Editing a nanobody against a MarR family regulator

The starting design is a 119-residue nanobody that sits against the helices of a MarR family DNA-binding transcriptional regulator from Arthrobacter. Every structure and binding outcome here comes from computational prediction rather than measurement.

Target sequence: MPMGYWVRRLDASLQAQLDSTLARVHLSRRQWQVLDTLSAAPVTPAEIRDALRPFNAADGGGGQERDLAALVRRGLVLLLDDRLALTEAGSALRSEAAGLVEAARRELTAGIGADEYSIAVSVLERMSNNADRLASR

Starting nanobody: QVQLVESGGGLVQAGGTLKLSCAASGSLHNILAMAWYRQAPGKQRELVASILATGSTNYADSVKGRFTISKDNAENTLYLRMNSLKPEDTAVYYCKALLVEFWSAREYWGQGTQVTVSS

This is the structural model for those sequences.
């Protein structure tokens, strides 16, 4: 099978697996990304929207705002002095979700050595950069 | 894996200027944000300035108008230009990078560079 087949199949499988994992704790992918980013630092609503936009380009602009509002409504995130922060409940849910996400990551990479993984990522990165250069001609 | 190395710290008199550098190496594709933090003796580490992958910047109130964060994407180097330095700015300054690796945000920190502002 050609490389493009495997790339497309793996991308779809990774997205489905993350969605399935997060569904166990009632989170969408975007909600997870918000909670996980906020666990690293409190940020403004504009900063989090800007930081996550490249990862969420496929759904347009409205979905991210709805997901953020849902997190606030659920008591997981609050606005404090123009910054978003995790509540105690938000931090606890993020920690539980992080455990499930890490377990899924370990299963998906089982039997693959760290060197093999690093080479695969480097190859995909370099080919992507080459493709970007060709597209800009 | 990302490595961050700060430089440019030192001793400077109040009112002076310093420019800190943070050289980043490794896999840098999925950087969400980079930032400067500082920690004075006996205090908790605090955010000084941040810059998003989109170029948007944010500053702590105590440094607004005096400090400027910038990033050179060609050299993968984060900068902090510090003007009108005060003794209260004395601290170890740390570079942080926030990246998405696989499905999770990961933080990487530099070793820090000392800034000392004498009165």

Residues are numbered sequentially along each chain, without an antibody scheme. In the nanobody's CDR3 loop, F102 and W103 rest on a largely hydrophobic patch around target L14 and L108, while binder K96, L98 and E107 gather at target A40. CDR2 lies against target E47 and D50, and CDR1 reaches target A51 and E125. Each variant is compared with its parent, the best design so far.

The first variant, A105→L in CDR3, ranks worse. The alanine hydrogen-bonds to target D36 through its backbone. Leucine could in principle do the same, so its bulk may be the trouble, though the variant has no reliable pose to confirm this.

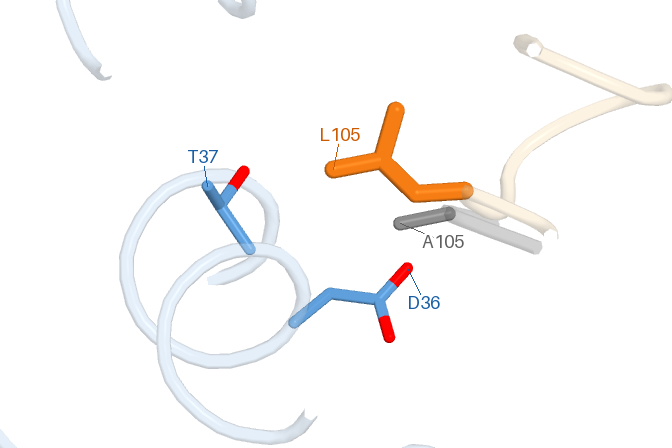
A105→L beside target D36 and T37, with the old side chain gray, the new one orange and target residues blue. The close-ups each come from a single predicted structure, whose polar contacts are dashed; only those that persist from model to model count as bonds in the text.

W103→G is predicted to impair binding. The tryptophan lies against target L14, Q17, L18, V101, A104 and L108, and makes a backbone hydrogen bond to target W32. Glycine offers no side chain to cover that greasy surface, which probably explains why the placement becomes uncertain.

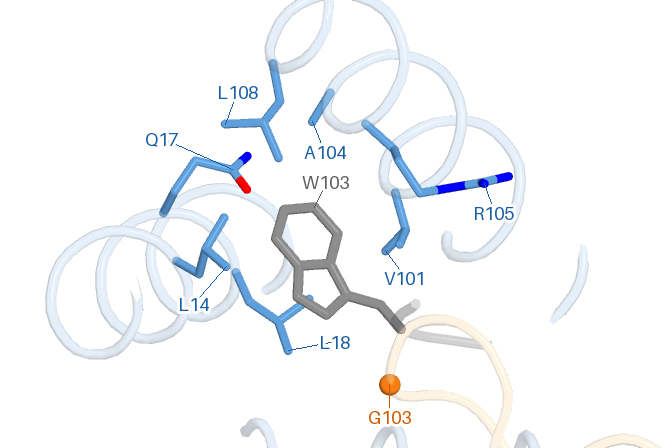
W103→G among target L14, Q17, L18, V101 and L108.

In CDR1, L32→N is disfavored by the calculation. Leucine rests on target A51, and a polar amide is plausibly a poorer partner for that methyl group. Where the asparagine ends up is unclear.

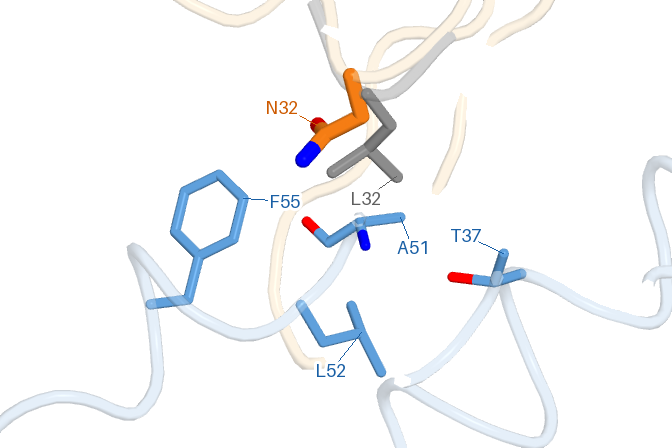
L32→N laid onto the parent's pose, near target T37, A51, L52 and F55.

S104→F ranks lower than the parent. This CDR3 serine only grazes target W32, D36 and V101. The variant yields no trustworthy pose, perhaps because the space between them cannot take an aromatic ring.

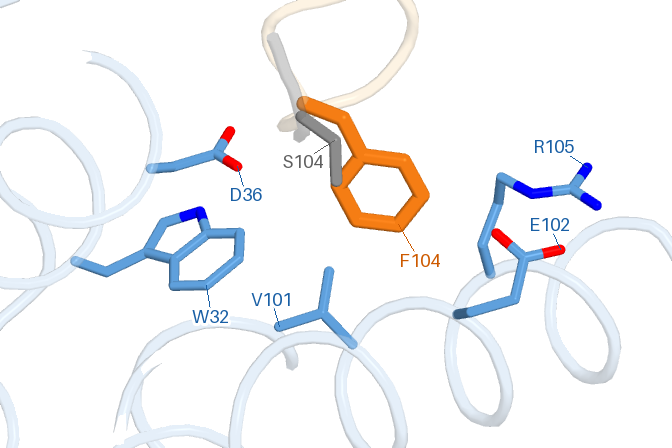
S104→F laid onto the parent's pose, near target W32, D36, V101 and E102.

Pairing S27→E with L32→Y in CDR1 leaves the ranking about the same, so the parent stays. Binder S27 brushes target E125, and binder L32 touches target A51. The new side chains cannot be placed with confidence, so contacts do not explain why the added charge and ring are tolerated.

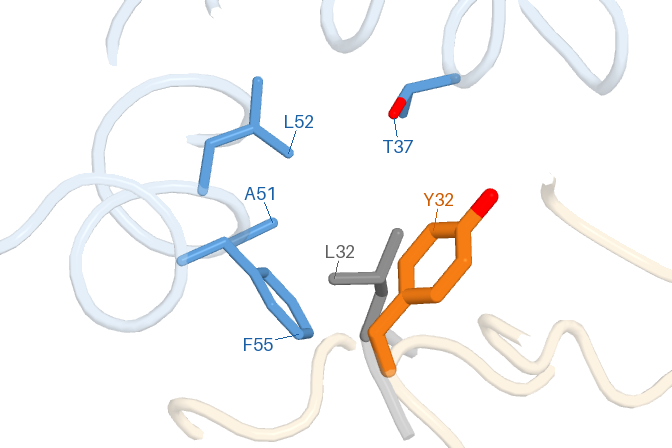
L32→Y with target T37, A51, L52 and F55.

V100→A in CDR3 makes little difference to predicted binding. Alanine keeps valine's contact with target F55, while binder H29 picks up target V121 and S122. Valine's extra methyl groups seem to contribute little, and the edit is not kept.

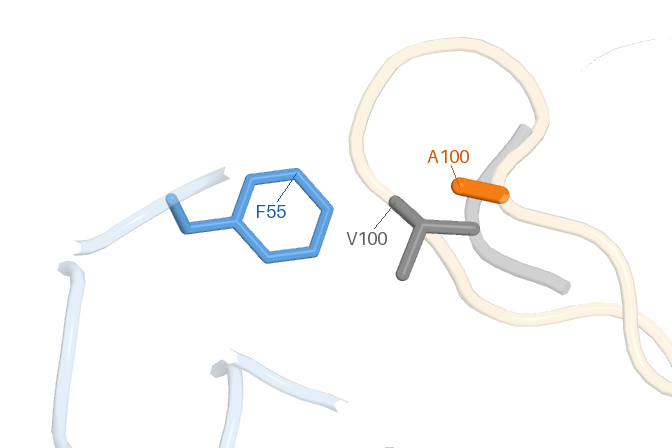
V100→A beside target F55.

The calculation disfavors W103→T. Threonine is short and partly polar, and is unlikely to span the patch from target L14 and L18 to V101 and L108 as the broad indole does. As with glycine, no dependable pose emerges.

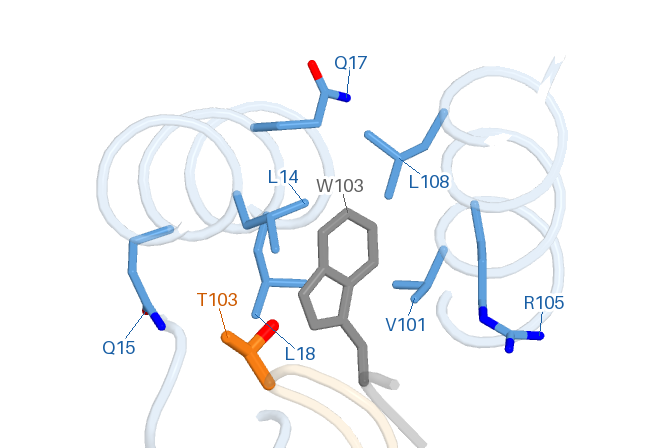
W103→T among target L14, Q17, L18, V101 and L108.

A variant with H29→S and L32→I ranks about level with the parent and is set aside. Histidine packs against target E125 and hydrogen-bonds to it, whereas serine hardly reaches it. Isoleucine keeps the contact with target A51, and binder E107 leaves target A40. The histidine's bond looks dispensable, and one aliphatic side chain appears to stand in for another at position 32.

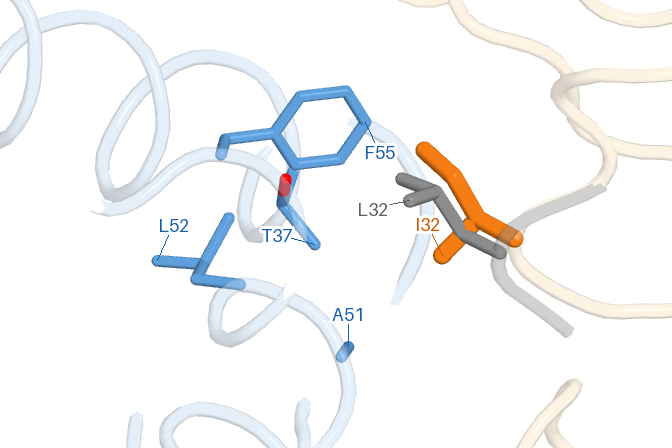
L32→I with target T37, A51, L52 and F55.

With S104→N, the design ranks worse. Serine's light touch on target W32, D36 and V101 gives way to an uncertain pose. Asparagine is polar and phenylalanine is not, but both are larger than serine, which points to limited room.

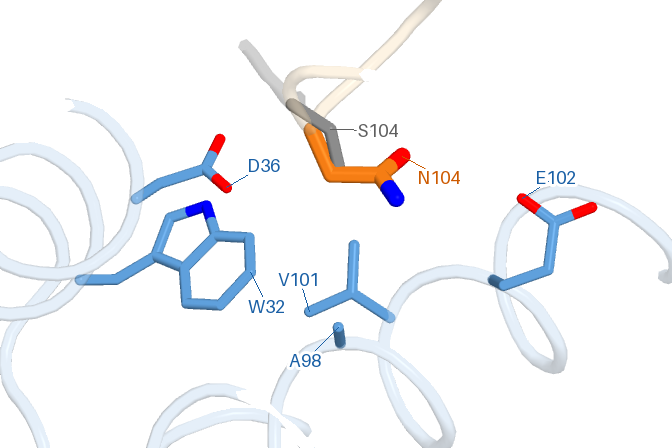
S104→N near target W32, D36, V101 and E102.

S50→T in CDR2 is essentially neutral in the calculation and is not carried forward. Serine just reaches target E47, threonine makes no lasting contact, and binder E107 again loses target A40. Neither contact appears to matter much.

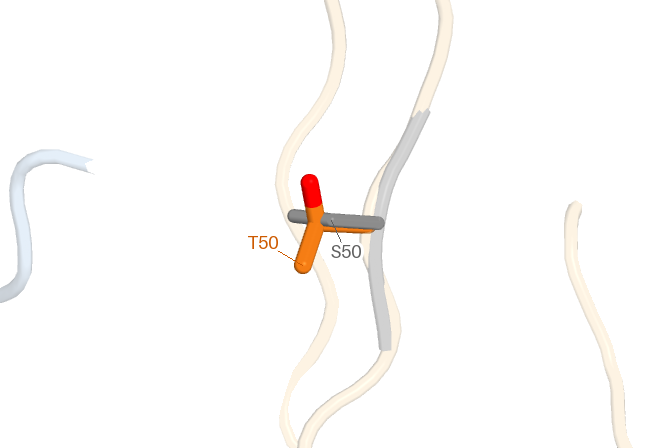
S50→T with the parent laid onto the new pose and no target residue close enough to draw.

V100→F leaves predicted binding about where it was, and the parent stands. A ring might be expected to extend valine's contact with target F55, but the model is too uncertain to show any stacking. Neither shrinking nor enlarging this hydrophobic side chain has helped.

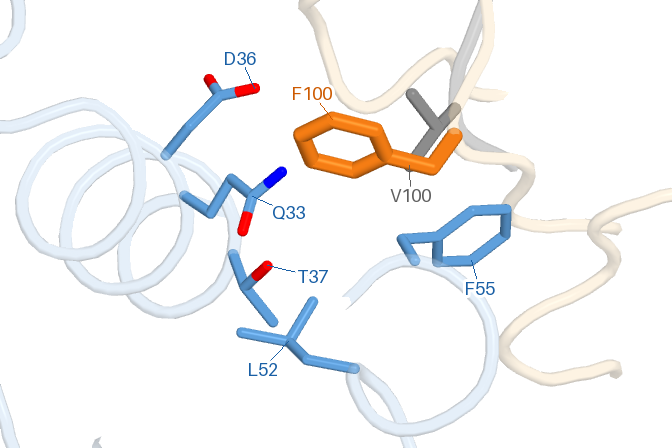
V100→F near target Q33, D36, T37 and F55.

L98→N in CDR3 is predicted to improve binding, and this variant becomes the parent. Asparagine sits on target A40 as leucine did, but the nanobody shifts. Binder L52 gains target V43, binder S56 meets target E47, and binder N58 reaches target R83. Meanwhile, binder L32 and E107 give up target A51 and A40, respectively. The benefit may come from this fuller engagement of CDR2, away from the edit itself.

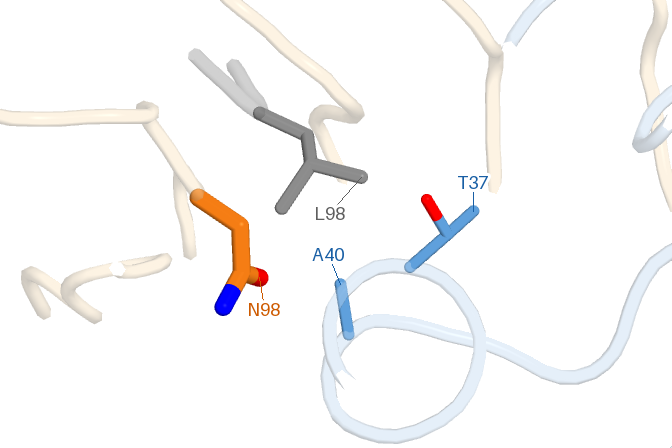
L98→N beside target T37 and A40.

Combining V100→I with W103→K ranks lower than the new parent. Binder V100 now has no consistent partner, while W103 still covers the patch around target L14, L18 and L108. Putting a charged lysine there is the likelier cause, although the pose is unresolved and the two edits are not separated.

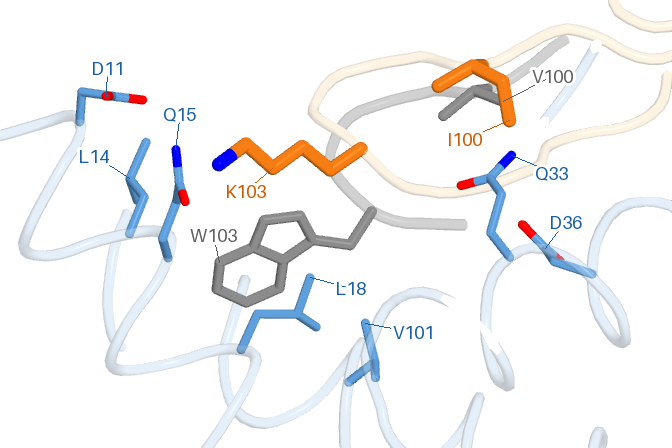
V100→I and W103→K laid onto the parent's pose, near target L14, L18, Q33, D36 and V101.

E101→Y in CDR3 ranks far better and is carried forward. The glutamate has no stable contact, whereas tyrosine lies against target R105 and Y117. An aromatic ring suits both neighbors, since it can pack along an arginine as well as another ring. Elsewhere, binder F102 gains target T109, binder L32 settles on target A40, and binder S56 hydrogen-bonds to target E47. The edit seems to extend the loop's aromatic patch.

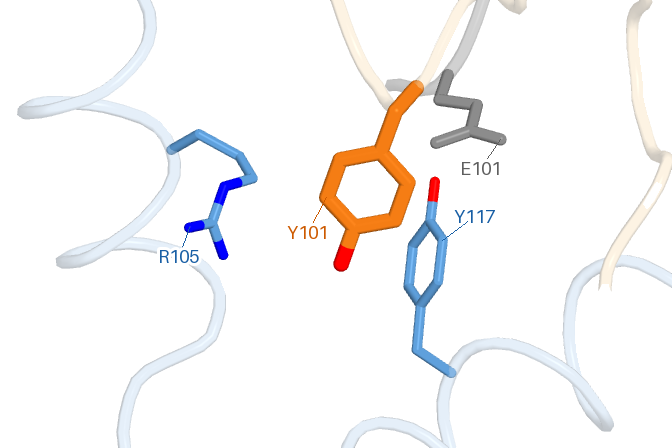
E101→Y with target R105 and Y117.

Together, S50→R and L52→M in CDR2 are predicted to impair binding severely. In the parent, the serine skims target A41 and the leucine rests on target V43 and E47. A long arginine may crowd this surface, or flexible methionine may fit less well than leucine. With no credible pose and no test of either edit alone, the cause stays open.

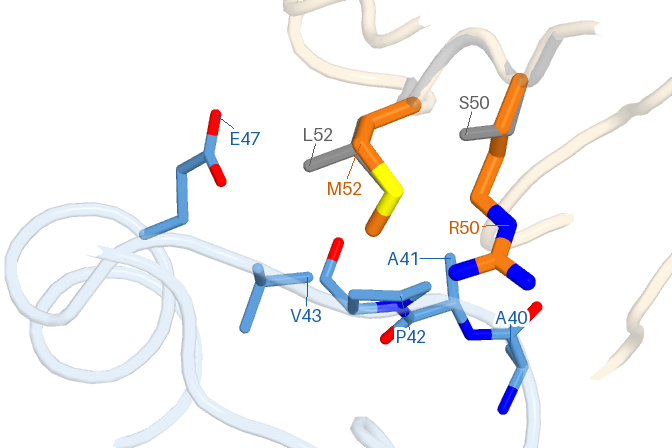
S50→R and L52→M laid onto the parent's pose, near target A41, V43 and E47.

The calculation favors V100→R with R106→H, and both CDR3 edits pass into the parent. Where valine was idle, arginine forms a salt bridge with target D36 and a hydrogen bond to target T37, which the hydrophobic side chains tried here could not offer. The old binder R106 pairs with target E102 but sits near the like charge of target R105. Histidine packs against E102 and hydrogen-bonds to it, probably with less repulsion. Binder S104 also gains a hydrogen bond to target E102, while binder H29 loses its bond to target E125. Neither edit can be credited alone.

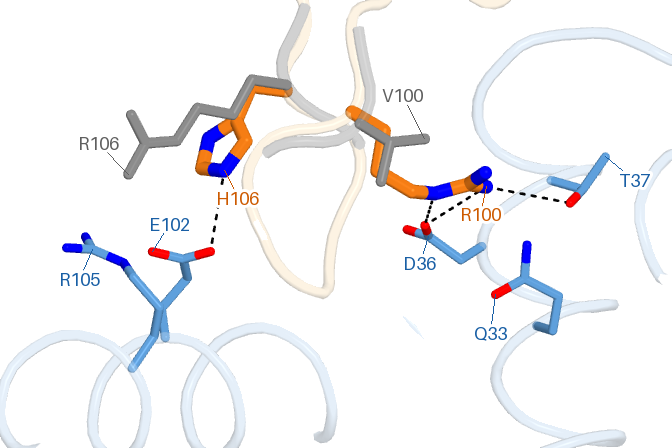
V100→R and R106→H with target D36, T37, E102 and R105.

S104→G ranks far worse. The parent's serine touches target W32 and hydrogen-bonds to target E102, while glycine merely grazes target V101. The nanobody shifts, losing the salt bridge from its R100 to target D36 and the contacts of its K96 and L32 with target A40. New packing of binder L32 on target T37 and binder W103 on target R105 evidently does not compensate. Serine may be small enough to fit while still steadying the loop, which flexible glycine would do poorly.

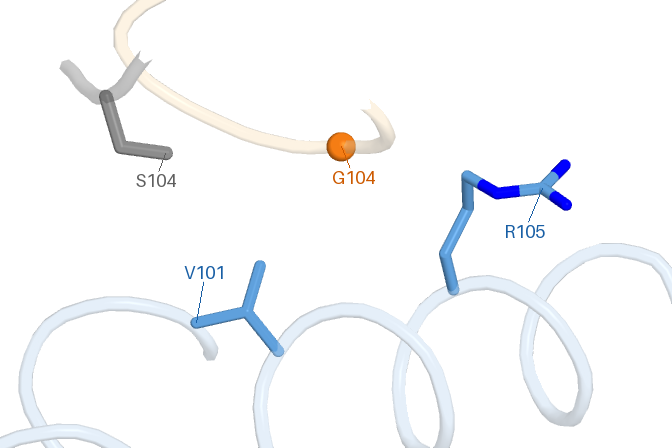
S104→G near target V101 and R105, with the parent laid onto the new pose.

The best design overall carries L98→N, V100→R, E101→Y and R106→H. It ranks far better than the start, and its interface is predicted with confidence.

Final nanobody: QVQLVESGGGLVQAGGTLKLSCAASGSLHNILAMAWYRQAPGKQRELVASILATGSTNYADSVKGRFTISKDNAENTLYLRMNSLKPEDTAVYYCKANLRYFWSAHEYWGQGTQVTVSS

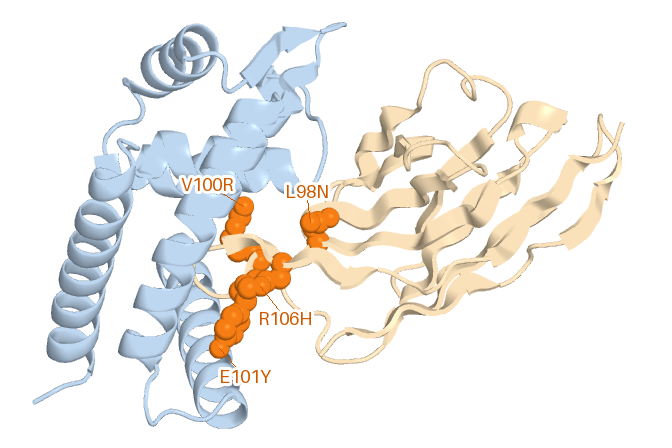
The final complex, with the target pale blue, the nanobody pale orange and side chains that differ from the start as orange spheres.

Against this target, the predictions favor an aromatic run in CDR3. Binder W103 covers target L14, L18, V101 and L108, binder F102 packs alongside, and binder Y101 reaches target R105 and Y117. Around that core they favor matched polar groups: binder R100 facing target D36, binder S104 and H106 bonding to target E102, and binder K96 and N98 at target A40. CDR2 adds support, with its L52, S56 and N58 along target V43, E47 and R83, while the CDR1 bond to target E125 appears optional.

The predictions disfavor replacing binder W103 with something small or charged, enlarging S104 or removing its side chain, putting leucine at 105 or asparagine at 32, and combining arginine at 50 with methionine at 52. Small residues beside the aromatic core deserve particular care, because a light contact does not always mean there is room to build.